# Side-chain replacements in a minibinder against an Ig-like domain

A valine lay in the middle of the binding site on the target, an Ig-like domain-containing protein. It belonged to a strand whose backbone was open to hydrogen bonds, and two helices of a 90-residue minibinder reached it.

Target sequence: MNIYQYGDTVRFECVFYNFEGEKVDPQLIKVVIYDQKYREVKTEVLTSTNKKAVGEYFYDYTTPKKEQKLYYEWYGEIDGTPSLRRGSFMTRFI

Starting binder sequence: QARIARRAGRQQARSAARQLSNAESEEEKKRIKREFRQKFRQIVKENPKYAVEIAKAAIFEVLNSPDVEVSDKLDVIKIILAVLLEELSQ

In silico complex, binder last:
Amino acid sequence: MNIYQYGDTVRFECVFYNFEGEKVDPQLIKVVIYDQKYREVKTEVLTSTNKKAVGEYFYDYTTPKKEQKLYYEWYGEIDGTPSLRRGSFMTRFI
Amino acid sequence: QARIARRAGRQQARSAARQLSNAESEEEKKRIKREFRQKFRQIVKENPKYAVEIAKAAIFEVLNSPDVEVSDKLDVIKIILAVLLEELSQ
Repeated sequence: MNIYQYGDTVRFECVFYNFEGEKVDPQLIKVVIYDQKYREVKTEVLTSTNKKAVGEYFYDYTTPKKEQKLYYEWYGEIDGTPSLRRGSFMTRFI
Repeated sequence: QARIARRAGRQQARSAARQLSNAESEEEKKRIKREFRQKFRQIVKENPKYAVEIAKAAIFEVLNSPDVEVSDKLDVIKIILAVLLEELSQ
């Protein structure tokens, strides 16, 4: 679990693969941030401005000025089905 | 493509409205609005043929958002309309 200074901007990255193991661009791509009670606090729909390469995406998140545990969720819709990856991180003063 | 673009716009606008409802300062509200404007503009610019449909769907989504103050709803809708007018004037 990563620990970040609150108020800092953190770059999240994700690579999407189909079932054949090939890098692919999902039809709809978003990052969802959840709080400690698993409530959605932010959804960011990604566009071409977030694309590094085929299937490779980034999202720059400026963390709130608050010590807390948060969860991220990468969502990609590939051939009408969801592809999900979740993780957690903490924000602290130091 | 039209359906995906409308869904993207709806989800982004709903999130902006929720974030405004939960914001603790005017500084945070200004940041949320600035980021929403930039992202919504990108969604529209990538789908210019559907700009009106995207804006309409997003406005409807915001109007139907539960537990969001009317003033926050109007802030988001004003941004949606501003972005639409920019695109239509191209």

All structures and outcomes here were in silico predictions, based on how a model rated each interface, and none was measured.

That valine, target Val45, made backbone hydrogen bonds with Gln12 on the binder's first helix and Lys39 on its second. The first helix also met target Gln27, Leu28, Glu77 and the stretch from Glu40 to Glu44, while the second extended to target Thr47 through Asn50. Each step tested one replacement in the baseline, the best design up to that point.

## Step 1: A8Q

A8Q, in the first helix, was disfavored by the calculation and was dropped. Binder Ala8 had only grazed target Leu28 and Val45, and with glutamine the complex could not be placed reliably. A polar amide may have been a poor match for those two hydrophobic side chains.

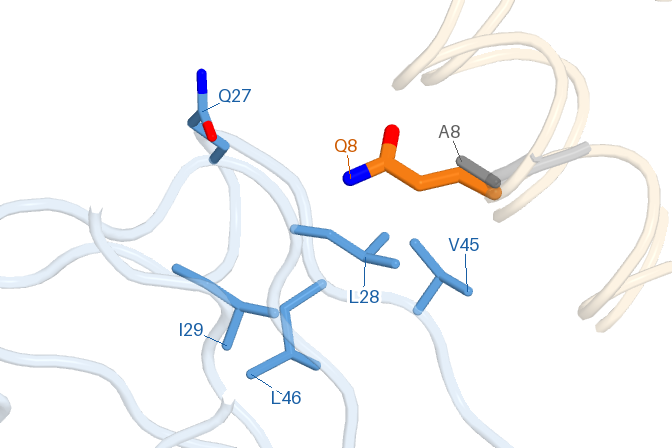
A8Q overlaid on the earlier pose, with the old side chain in gray, the new one in orange, and target residues including Leu28 and Val45 in blue. These views use one predicted model apiece and draw its polar contacts as dashes; a bond that most other predictions lack is treated as absent in the text.

## Step 2: R7L

R7L scored about level with the baseline, which stayed unchanged. Binder Arg7 had rested against target Leu28, hydrogen-bonded to Tyr75 and formed a salt bridge with Glu77, whereas leucine held no lasting contact. Binder Arg3 took over the salt bridge, and Ile4 and Ala8 gained packing against target Leu28 and Val45, respectively, though the second helix lost some. The gains and losses apparently cancelled.

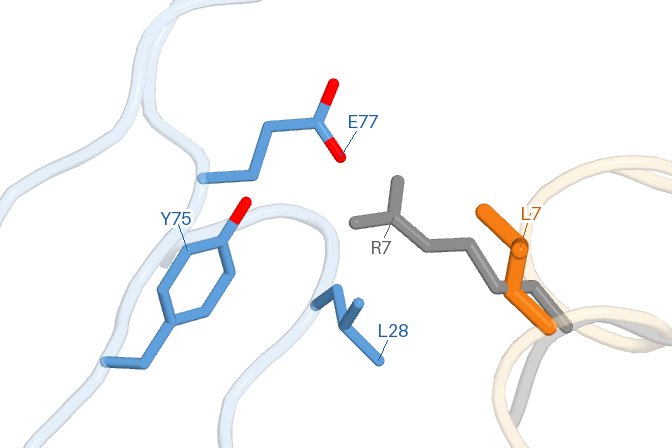
R7L beside target Leu28, Tyr75 and Glu77.

## Step 3: I43Y

The predicted effect of I43Y was negative, so isoleucine stayed. Binder Ile43, on the second helix, had lightly brushed target Thr47. The variant gave no dependable pose, which left crowding by the larger ring as only a possible explanation.

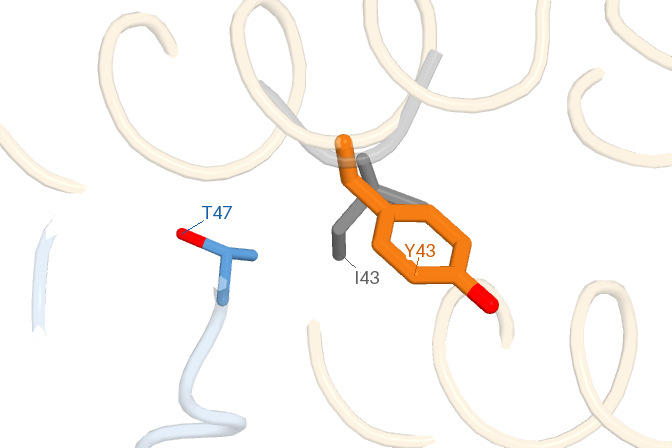
I43Y overlaid on the earlier pose, near target Thr47.

## Step 4: A8M

A8M scored above the baseline and was carried forward. Where alanine had hardly reached the target, binder Met8 packed against target Val45. Methionine and glutamine are similar in length, so their opposite results suggested that extra reach helped here when it was nonpolar.

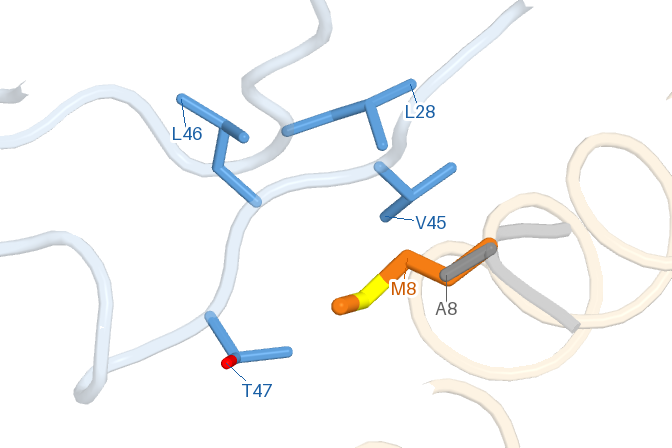
A8M with target Leu28, Val45, Leu46 and Thr47.

## Step 5: R7Y

The calculation strongly disfavored R7Y, and it was discarded. Binder Arg7 had still been paired with target Glu77, and the tyrosine variant had no trustworthy placement. Leucine had given up that salt bridge at no net cost, so the bulky, rigid ring was the likelier problem.

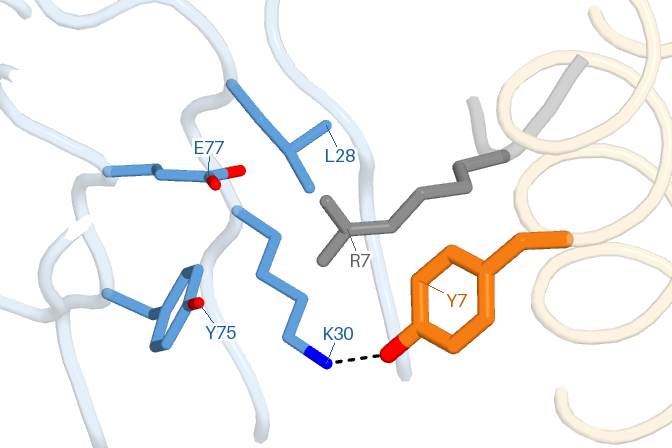
R7Y among target Leu28, Lys30, Tyr75 and Glu77.

## Step 6: Q42N

Q42N scored far below the baseline and was not kept. Binder Gln42 had lain against target Thr47 and Thr49 at one end of the interface, and after the replacement the pose became uncertain. Asparagine carries the same amide on a chain one carbon shorter, which perhaps could not span the two threonines.

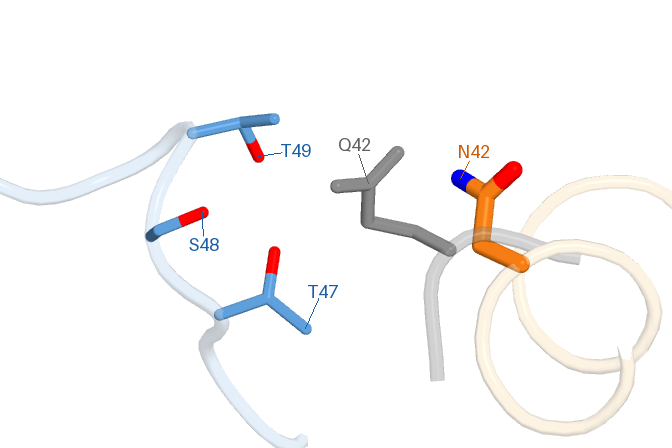
Q42N next to target Thr47, Ser48 and Thr49.

## Step 7: I4H

I4H had a large negative predicted effect, and the baseline stood. Binder Ile4 had packed against target Gln27 at the other end of the interface, but the model could not confidently dock the histidine variant. A flat, more polar ring probably substituted badly for the branched hydrocarbon.

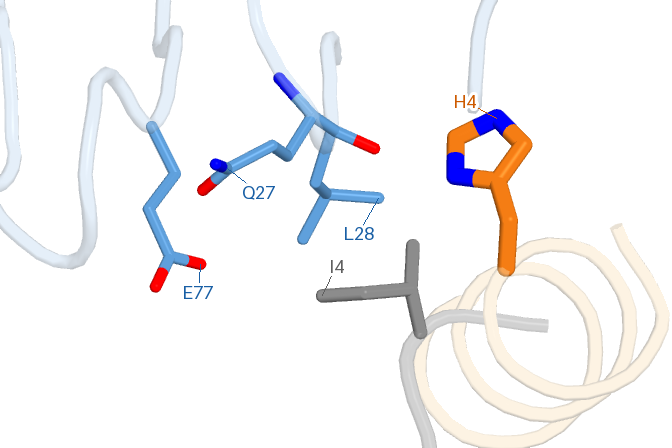
I4H near target Gln27, Leu28 and Glu77.

## Step 8: Q19V

Q19V was heavily disfavored by the calculation and was set aside. Binder Gln19, on the first helix, had leaned on target Lys42, and no reliable arrangement emerged with valine. Valine is short, branches close to the backbone and suits helices less well, so it may have cost both reach and helix stability.

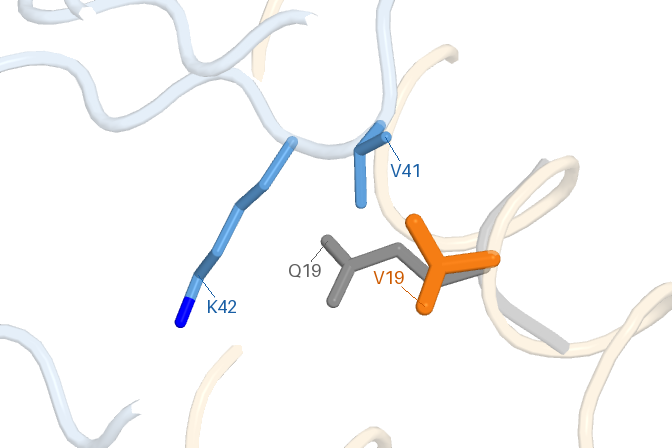
Q19V overlaid on the earlier pose, beside target Val41 and Lys42.

## Step 9: Q11L

Q11L scored far above the baseline and was carried forward with Met8. Binder Gln11 had touched target Lys30 and hydrogen-bonded to it. Leu11 packed against target Val45 instead, and binder Gln42 gained hydrogen bonds to target Thr47 and Thr49.

Positions 8 and 11 lie about one helical turn apart, so two nonpolar side chains now met the same valine. Shielding it from water was plausibly worth more than a hydrogen bond to a flexible lysine.

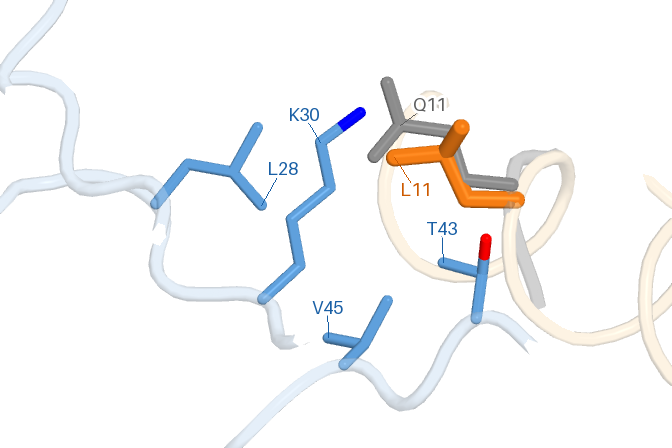
Q11L with target Leu28, Lys30, Thr43 and Val45.

## Step 10: S15Y

The predicted effect of S15Y was strongly negative, and serine was retained. Binder Ser15 had sat against target Thr43 and hydrogen-bonded to its backbone, while the variant found no convincing pose. Serine can make such a bond only at close range, so there was probably no room for a ring between helix and strand.

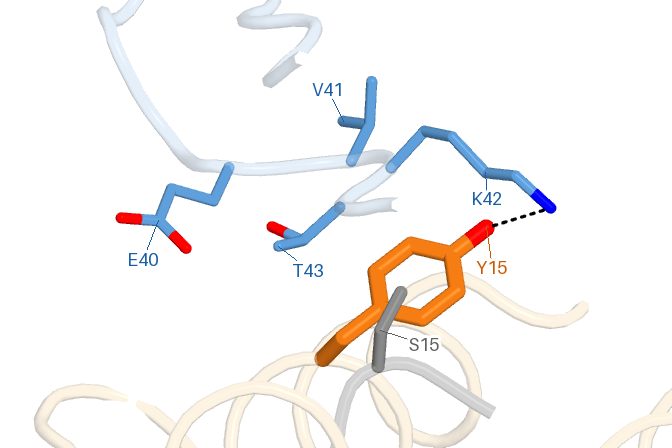
S15Y along target Glu40, Val41, Lys42 and Thr43.

## Step 11: E35Q

E35Q scored far below the baseline and was rejected. On the second helix, binder Glu35 had formed a salt bridge with target Lys42, and Gln35 kept only a hydrogen bond. The two side chains are almost the same shape, which pointed to the lost charge. The acid may also have offset repulsion between that lysine and nearby binder Arg31.

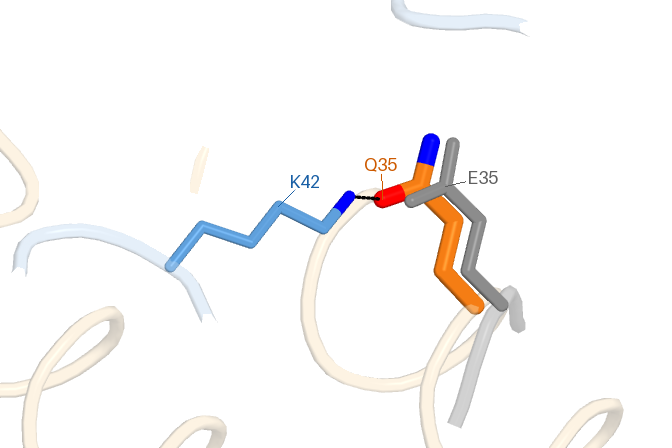
E35Q facing target Lys42.

## Step 12: R7E

R7E was favored by the calculation and joined Met8 and Leu11 in the baseline. Binder Arg7 had packed against target Leu28 and paired with Glu77, whereas Glu7 only skimmed Leu28. Elsewhere, binder Ile4 gained packing with target Leu28 and binder Ile43 with target Val45, while binder Gln42 lost its two threonine hydrogen bonds.

The glutamate's own contacts did not explain the gain. It may have come indirectly, from closer hydrophobic packing nearby.

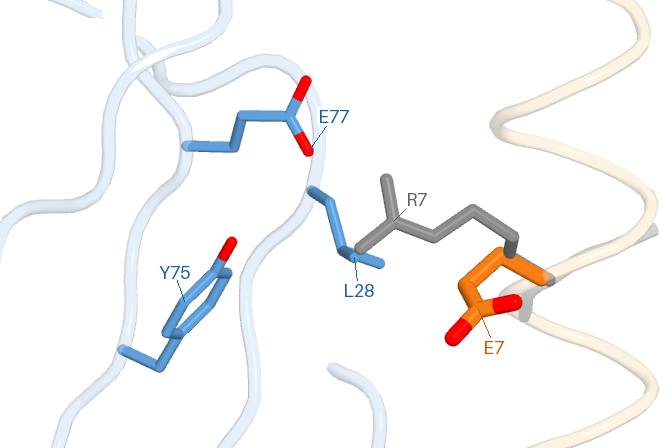
R7E beside target Leu28, Tyr75 and Glu77.

## Step 13: S15Y

S15Y, now made in the baseline containing Glu7, was again strongly disfavored and dropped. Binder Ser15 had kept its packing and backbone hydrogen bond at target Thr43, and tyrosine once more left the pose unresolved. The repeat supported a local shortage of space.

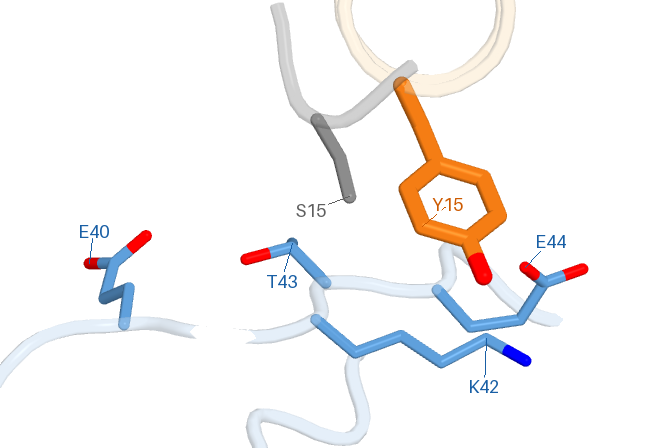
S15Y with target Glu40, Lys42, Thr43 and Glu44.

## Step 14: L11F

L11F had a large negative predicted effect, so leucine remained. Binder Leu11 had by then contacted both target Leu28 and Val45, and Phe11 kept Leu28 but traded Val45 for Lys30. Binder Glu7 also came close to the like-charged target Glu77, and binder Gln42 regained its threonine hydrogen bonds but lost packing against target Thr47.

Both glutamine and phenylalanine at position 11 had met Lys30 and fared much worse than leucine, suggesting that fit against Val45 mattered more than hydrophobicity alone.

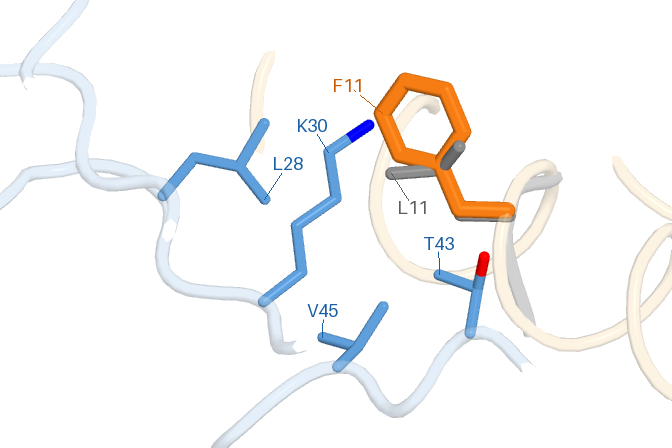
L11F among target Leu28, Lys30, Thr43 and Val45.

## Step 15: Q19E

The predicted effect of Q19E was roughly neutral, and it was not adopted. Binder Glu19 kept glutamine's packing against target Lys42 and added a salt bridge. The lysine in turn lost its bridge to binder Glu35 and its unfavorable closeness to binder Arg31. One acidic partner seemed to have been exchanged for another.

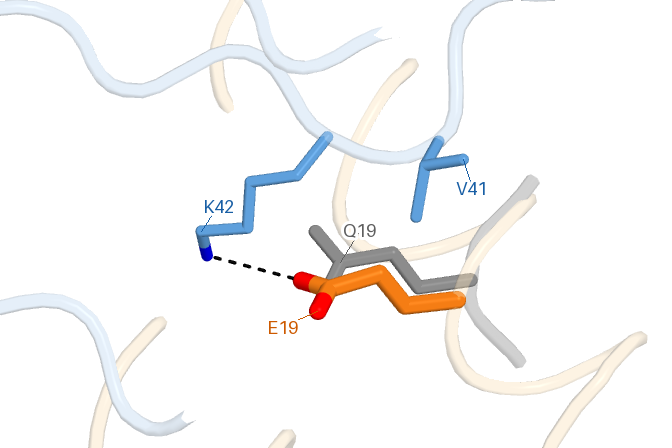
Q19E next to target Val41 and Lys42.

## Step 16: R18P

R18P scored below the baseline and was left out. Binder Arg18 had formed a salt bridge with target Glu40, but proline made no persistent contact, and binder Arg14 drew near the like-charged target Lys30. Proline also lacks the backbone NH that a helix needs, so distortion may have added to the cost.

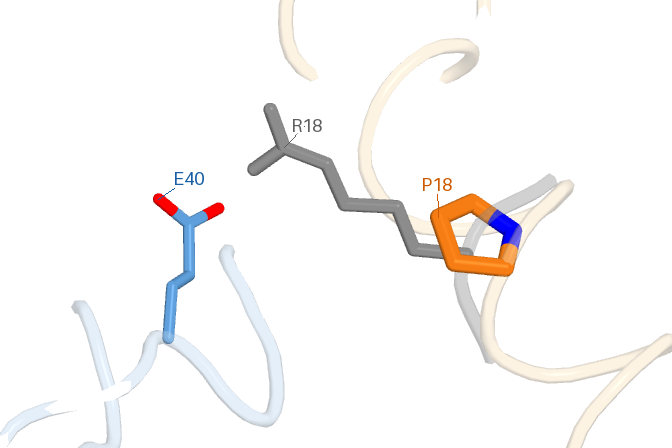
R18P near target Glu40.

## The final design and what the target wanted

The best design combined R7E/A8M/Q11L. It scored far above the starting design, and its interface was predicted with confidence.

Final binder sequence: QARIAREMGRLQARSAARQLSNAESEEEKKRIKREFRQKFRQIVKENPKYAVEIAKAAIFEVLNSPDVEVSDKLDVIKIILAVLLEELSQ

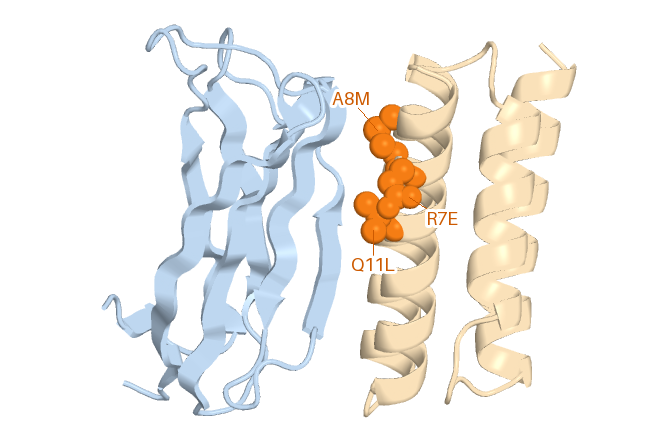
The final complex, with the target in pale blue, the binder in pale orange and the R7E/A8M/Q11L side chains as orange spheres.

The predictions favored nonpolar, non-aromatic cover over target Val45 and Leu28, supplied by binder Ile4, Met8, Leu11 and Ile43. Beside that patch, binder Gln12, a small Ser15 and Lys39 hydrogen-bonded to the target's strand backbone, and binder Glu46 to target Ser48, although only Ser15 among these was varied. Long polar side chains were preferred at binder positions 19 and 42. The calculation also favored an acidic partner for target Lys42, and arginine over proline opposite target Glu40. Binder position 7 needed no salt bridge of its own: glutamate did best there, with binder Arg3 pairing with target Glu77.

The predictions argued against aromatic rings at binder positions 4, 7, 11, 15 and 43, and against glutamine at 8 or 11. They also disfavored the shorter side chains tried at 19 and 42, a proline within the first helix, and leaving target Lys42 without a countercharge.